Substitutions in a minibinder against a Helicobacter dihydroneopterin aldolase/epimerase domain

The target was a dihydroneopterin aldolase/epimerase domain-containing protein from Helicobacter.

Target sequence: MEYVIFLEDWILEVVIGILPFEREKRQKIKLEGEFCYFKNQGESFLDYRELREFFKEAFLNEFGLLEEALEYFSKEIPKRFSQIQSYKITITKLEIFEDCKVAMQISHKIC

Starting binder sequence: GNPDEWIQITELQEMSADALRERARANPARARREVSKLEEALRVSEYSEKTKAAKRRIIRIFKRILAEQ

A model of the two together, with the target as the first chain:
């Protein structure tokens, strides 16, 4: 059976960005993701609380570029979540401009 | 672990020395990971001198507690 966990509308305050003011102060971002996994009968469901904890721990890194954060996730997710077969993750900077938001997305299939 | 155990580095920078010591004693493995992240940040990123000093203060306090373990 194939299942998808969605993380939606998760607002975090994190240090991210290469501009000098971004290095010193947290800014609001939105984190959204889709995580596909297989579960055979008798196996455990993927615990979405572990996904939430993974991202909280990941943002101990004060990432520069959005790409840097997304690449970090792509390297670490396969190590930490053997059940995940594919994912799509979006980070949106909510406060960088008065009149638009900037988002970046990574999509990855492990097979 | 406890989902509320991770906090942002900027929050650690605002904690008292006693609070930092208690945090490191409560979960030494977390403190080691936090030190590793702080050291990496100081190596690869530009920060104000005030922020560098705040990060180094945390590292110093945590390392002393970890050496006691």
């Amino acid at each position: 059976m194939e299942y998808v966990i969605f993380l939606e509308d998760w607002i975090l305050e994190v240090v991210i960005g290469i501009l000098p003011f971004e290095r010193e102060k947290r800014q609001k971002i939105k984190l959204e993701g889709e995580f596909c996994y297989f579960k055979n009968q008798g196996e455990s469901f993927l615990d979405y609380r572990e996904l939430r904890e993974f991202f909280k721990e990941a943002f101990l890194n004060e990432f520069g570029l959005l790409e840097e954060a997304l690449e970090y996730f792509s390297k670490e997710i396969p190590k930490r979540f053997s059940q995940i077969q594919s994912y799509k993750i979006t980070i949106t900077k909510l406060e960088i401009f008065e009149d638009c938001k900037v988002a970046m997305q990574i999509s990855h299939k492990i097979c | 672990g406890n989902p509320d155990e991770w906090i942002q580095i900027t929050e650690l920078q605002e904690m008292s020395a006693d609070a930092l010591r208690e945090r490191a004693r409560a979960n030494p493995a977390r403190a080691r990971r936090e030190v590793s992240k702080l050291e990496e940040a100081l190596r690869v990123s530009e920060y104000s001198e005030k922020t560098k000093a705040a990060k180094r203060r945390i590292i110093r306090i945590f390392k002393r507690i970890l050496a006691e373990q």

All structures were generated by a model, and the effects on binding were predicted from them rather than measured.

Round 1. I9K put a lysine into the binder's first helix, where isoleucine had rested against target L60. The substitution was predicted to diminish binding, and the starting design was retained. The variant could not be placed reliably on the target, so its contacts were unknown, but a charged side chain was probably a poor partner for the nonpolar leucine.

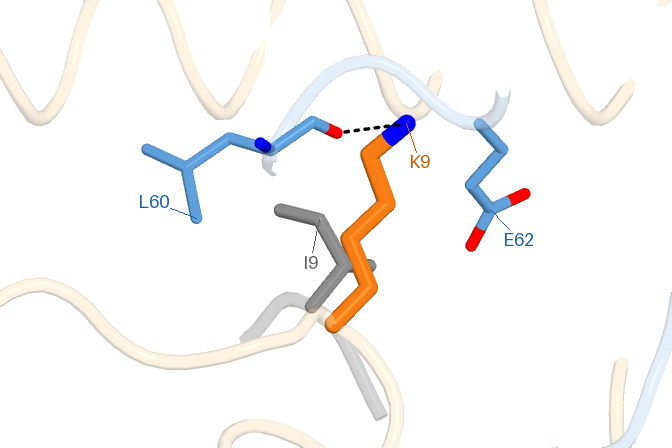
I9K with target L60 and E62, showing the old side chain in gray, the new one in orange and target residues in blue. The close-ups each come from a single predicted structure, whose polar contacts are dashed; some don't hold up in repeat predictions, and the text doesn't count them.

Round 2. P3E replaced a proline in the binder's N-terminal loop that had no consistent contact with the target. Predicted affinity was essentially unchanged, and the substitution was not kept. The glutamate found no lasting partner either, which suggested that this position contributed little to the interface.

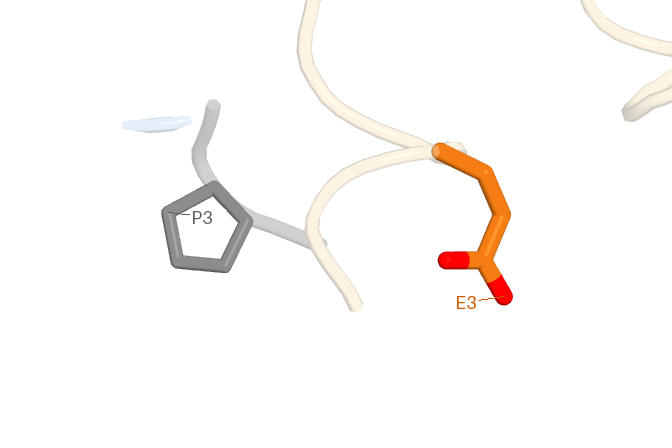
P3E, with the previous binder superposed on the new pose and no target residue near enough to draw.

Round 3. T10L exchanged a first-helix threonine, which lay against target R26 and hydrogen-bonded to it, for leucine. The variant was a poorer predicted binder and was set aside. No dependable pose emerged. Leucine has no hydroxyl group, so loss of the hydrogen bond to the arginine was a plausible cause.

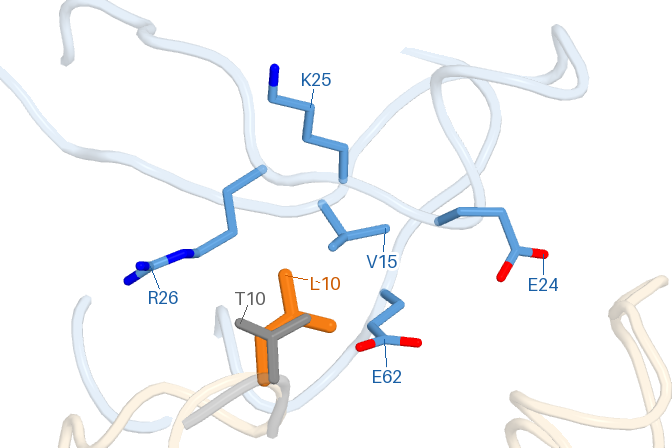
T10L overlaid on the earlier design's pose, with target V15, E24, K25, R26 and E62.

Round 4. W6K introduced lysine in the binder's N-terminal loop, where tryptophan had packed against target E57 and L60. Predicted binding stayed about level, and the starting design remained the best design so far. The binder adopted a different pose, in which the lysine formed a salt bridge with target E68. That pairing may have offset the lost packing, so the result said little about the tryptophan's value in the original pose.

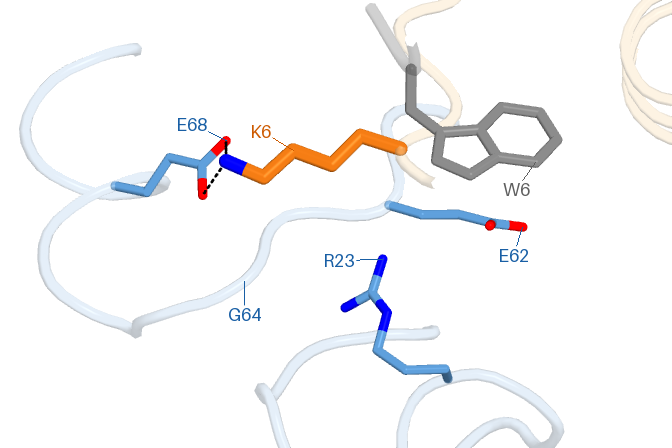
W6K with target R23, E62, G64 and E68, the previous binder being superposed on the new pose.

Round 5. S45Y placed tyrosine in the loop between the binder's third and fourth helices, where serine had only grazed target R23 and E62. The result was a large predicted gain, and this variant became the best design so far. The tyrosine packed against target R23, E62, F63 and G64, and hydrogen-bonded to E68 and the backbone of G64. Binder Y47 also settled against target R23, while binder I9 left target L60. The ring probably covered surface that serine was too short to reach, with its hydroxyl supplying polar contacts.

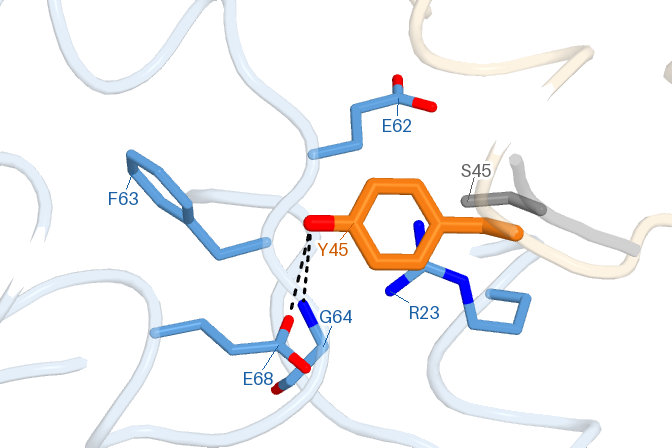
S45Y with target R23, E62, F63, G64 and E68.

Round 6. Q8N shortened a glutamine in the binder's N-terminal loop that leaned on target R26. Predicted affinity was much lower, and glutamine was retained. The variant had no reliable placement. Asparagine keeps the amide but is one methylene shorter, which suggested that reach mattered here, although altered loop geometry was also possible.

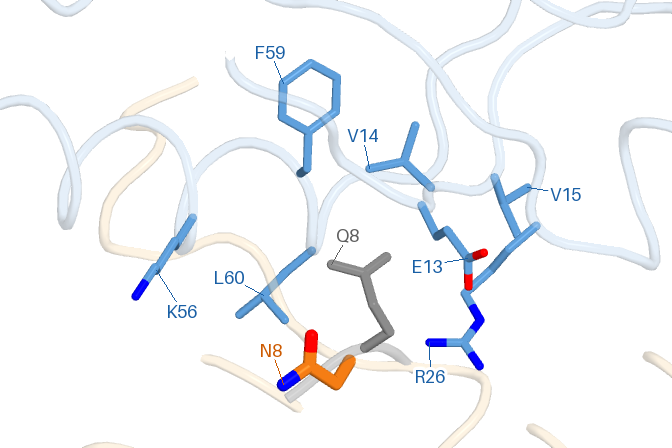
Q8N overlaid on the earlier design's pose, with target E13, V14, V15, R26, K56, F59 and L60.

Round 7. A41N changed a third-helix alanine that had no persistent target contact. The substitution was predicted to boost binding and was carried forward with S45Y. The asparagine hydrogen-bonded to the backbone of target L60 and E62 and packed against E62, so its amide apparently bridged a gap that alanine had left open. Binder W6, I9 and K37 gained contacts with target K56, L60 and Y72, respectively. Binder E11 lost its salt bridge to target R26, and binder Y45 its hydrogen bond to target G64.

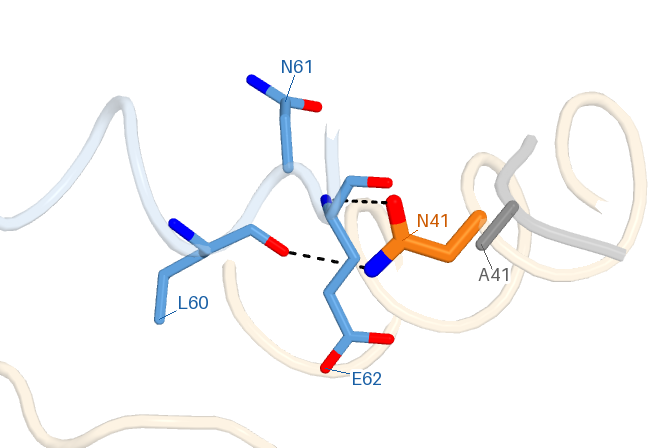
A41N with target L60, N61 and E62.

Round 8. Y47R substituted arginine for a binder loop tyrosine that hydrogen-bonded to target R23 and E62. The variant was expected to be a far weaker binder and was dropped. Its pose was too uncertain to assign contacts. Although arginine could in principle pair with target E62, it may have been repelled by R23, and it lacked the rigid ring that positions a tyrosine hydroxyl.

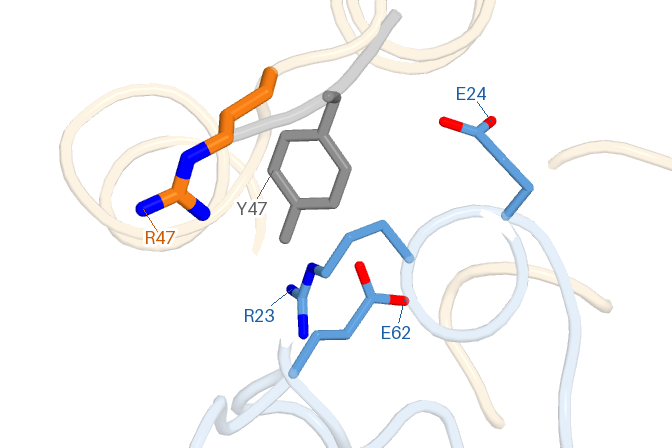
Y47R overlaid on the earlier design's pose, with target R23, E24 and E62.

Round 9. S48R altered the next residue in that loop, a serine that hydrogen-bonded to target E24 through both its backbone and its side chain. A large predicted loss followed, so serine stayed. The arginine kept the backbone bond but otherwise only lay against target E24, forming no salt bridge. Binder E11 regained its salt bridge to target R26. A small, well-placed hydroxyl seemed to suit this glutamate better than a long side chain of opposite charge.

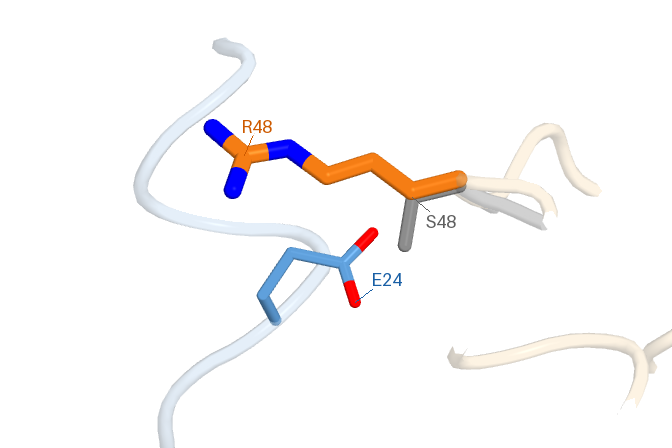
S48R with target E24.

Round 10. E11W put tryptophan in place of a first-helix glutamate that by then made only marginal contact with target R26. Predicted affinity was lower, and the substitution was not adopted. The indole packed against target R26, and binder Y47 against target E62, but the contacts that binder W6, I9 and K37 had gained in round 7 disappeared. Accommodating the bulky ring may have shifted the binder at their expense.

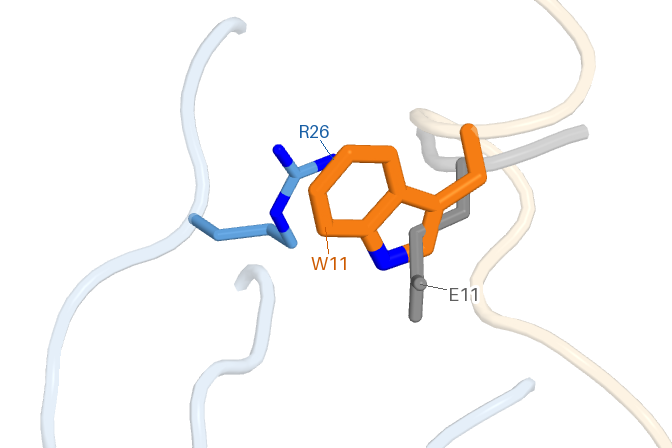
E11W with target R26.

Round 11. P3E was tested again, now alongside S45Y and A41N, with the loop proline still lacking a stable target contact. There was no appreciable change in predicted binding, and proline was kept. The glutamate again made no lasting contact, consistent with a peripheral position.

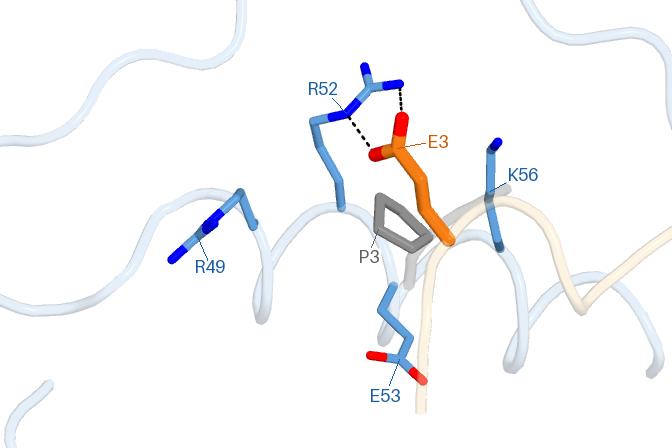
P3E with target R49, R52, E53 and K56.

Round 12. K37I replaced a third-helix lysine that packed against target L60 and N61 and hydrogen-bonded to Y72. The variant was a better predicted binder and became the best design so far. Isoleucine preserved the packing, while binder R33 took over the bond to target Y72. Binder Q8 gained a hydrogen bond to the backbone of target F59, and binder N41 gained one to target N61 while giving up its bond to L60 and its packing on E62. Binder I9 again lost target L60. A compact nonpolar side chain probably suited the leucine, though the rearranged hydrogen bonds may also have contributed.

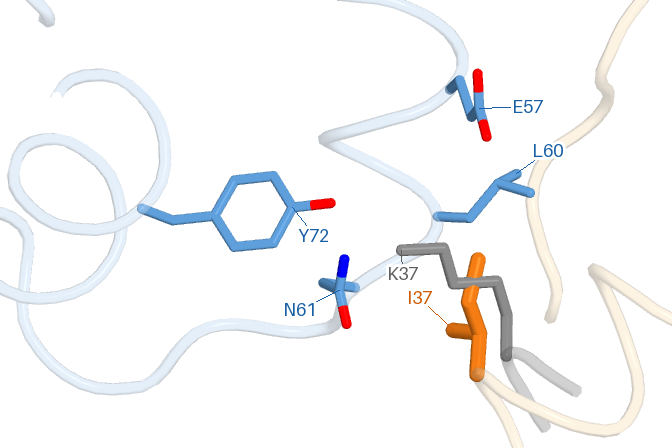
K37I with target E57, L60, N61 and Y72.

Round 13. E46F introduced phenylalanine at a binder loop position where glutamate just brushed target R23. The variant was expected to bind about as well as the best design so far and was not taken forward. The new residue hydrogen-bonded to target R23 through its backbone, which required no aromatic ring. Binder Y45 lost its bond to target E68, and binder Y47 its packing on target R23, so the changes may have cancelled.

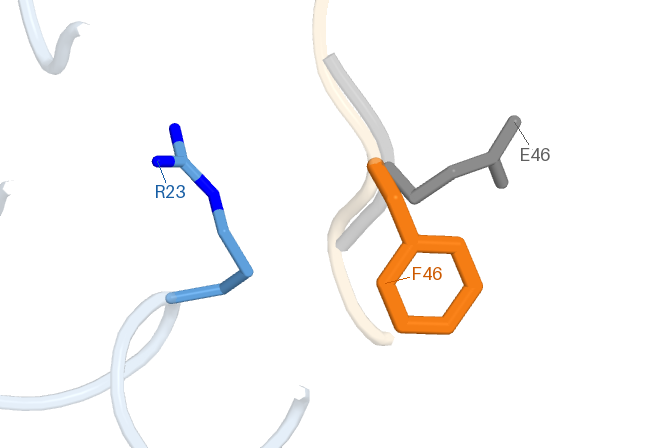
E46F with target R23.

Round 14. E34T exchanged a third-helix glutamate, in only slight contact with target L60, for threonine. The substitution was predicted to diminish binding sharply and was discarded. Threonine made equally slight contact, so the local interactions did not explain the result. Among several shifts elsewhere, binder Q8 left target R26 and F59 for the backbone of E13, and binder N41 lost its bond to target N61. Threonine's lower helix propensity may have disturbed the interface indirectly.

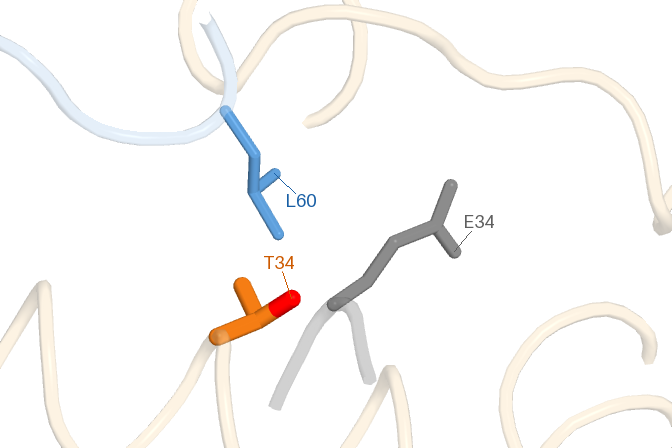
E34T with target L60.

Round 15. W6I placed isoleucine in the binder's N-terminal loop, where tryptophan now lay across target K56, E57 and L60. The outcome was a predicted loss, and tryptophan was retained. Isoleucine touched the same residues, but binder R33 lost its links to target E57 and Y72, and binder Q8 its bond to target F59. New hydrogen bonds from binder N41 and E46 evidently did not compensate. In this pose, the smaller side chain probably covered the patch less fully than the indole.

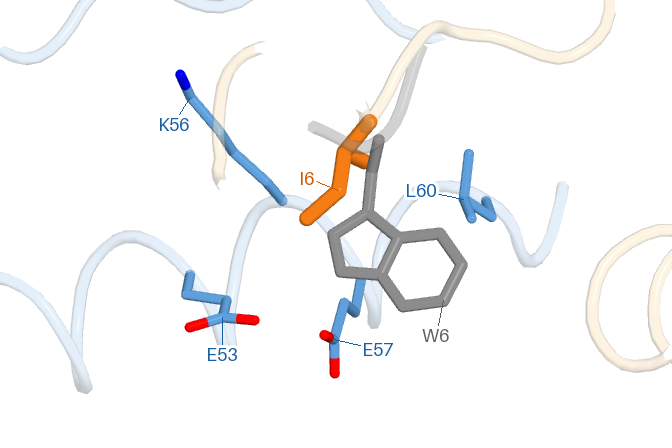
W6I with target E53, K56, E57 and L60.

Round 16. W6P replaced the same tryptophan, packed against target K56, E57 and L60, with proline. This variant was a much poorer predicted binder and was not kept. Proline still reached those residues, while binder R33 lost its bond to target Y72 and moved away from target R80. Proline offers less surface than isoleucine and also constrains the backbone, either of which could account for the larger loss.

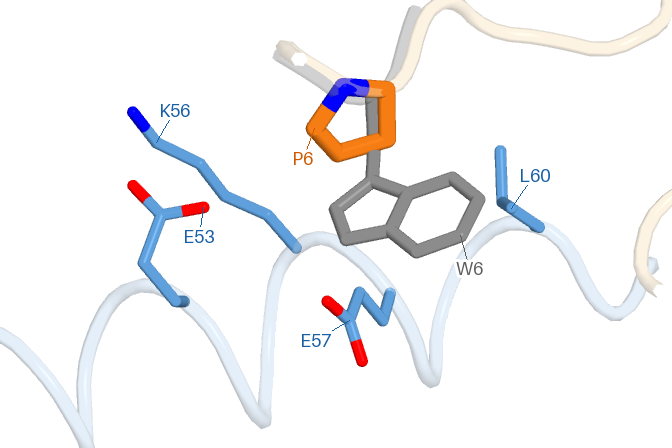
W6P with target E53, K56, E57 and L60.

Round 17. I7E put glutamate in the binder's N-terminal loop, where isoleucine had made glancing contact with target L60. The variant was expected to be a weaker binder, leaving the best design so far unchanged. Glutamate remained at the fringe of target L60. Elsewhere, binder E11 packed against target R26, binder R33 moved away from target R80, and binder Y45 lost its packing on target G64. These small shifts gave no clear explanation.

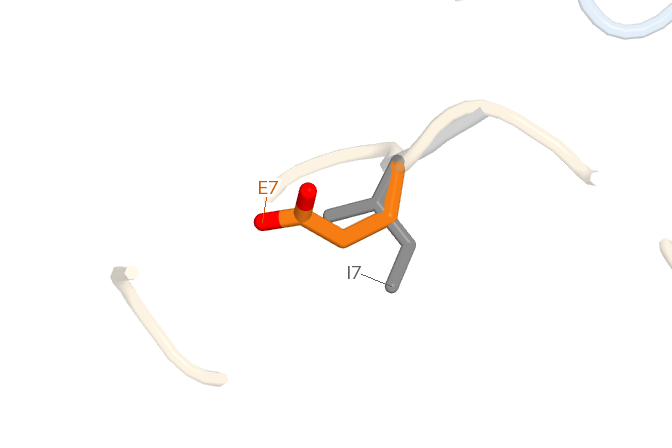
I7E, with no target residue near enough to draw.

The best design overall combined S45Y, A41N and K37I. Its predicted affinity was much higher than that of the starting design, and its interface was modelled with confidence.

Final binder sequence: GNPDEWIQITELQEMSADALRERARANPARARREVSILEENLRVYEYSEKTKAAKRRIIRIFKRILAEQ

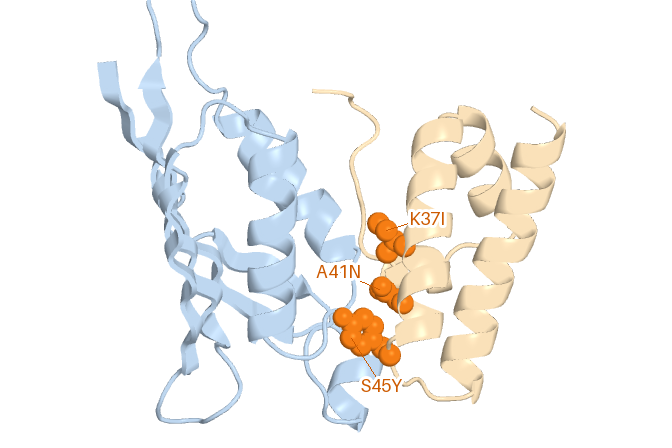
The final complex, with the target in pale blue, the binder in pale orange and the side chains changed by K37I, A41N and S45Y as orange spheres.

The predictions favored a binder that engaged the target's L60 to G64 segment together with R23, E24 and R26. The largest predicted gain came from tyrosine at binder position 45, which combined broad packing with a hydrogen bond to target E68. On the third helix, the predictions preferred a nonpolar isoleucine at 37 against target L60 and N61, and an asparagine at 41 bonding to target N61 and the backbone of E62. They also favored keeping the binder's large aromatic W6, the longer amide of Q8, and the hydroxyl-bearing T10, Y47 and S48. Binder R33 and K55 formed salt bridges with target E57 and E62, respectively, and binder T51 hydrogen-bonded to target E24, but these positions were not varied.

The predictions argued against replacing those hydroxyl-bearing residues with leucine at binder position 10 or arginine at 47 and 48, even beside a target glutamate. They also disfavored glutamate at 7, lysine at 9, isoleucine or proline at 6, asparagine at 8 and threonine at 34. Aromatic rings at 11 and 46 brought no predicted benefit, suggesting that added bulk helped only where it fitted the target surface and left the surrounding contacts largely intact.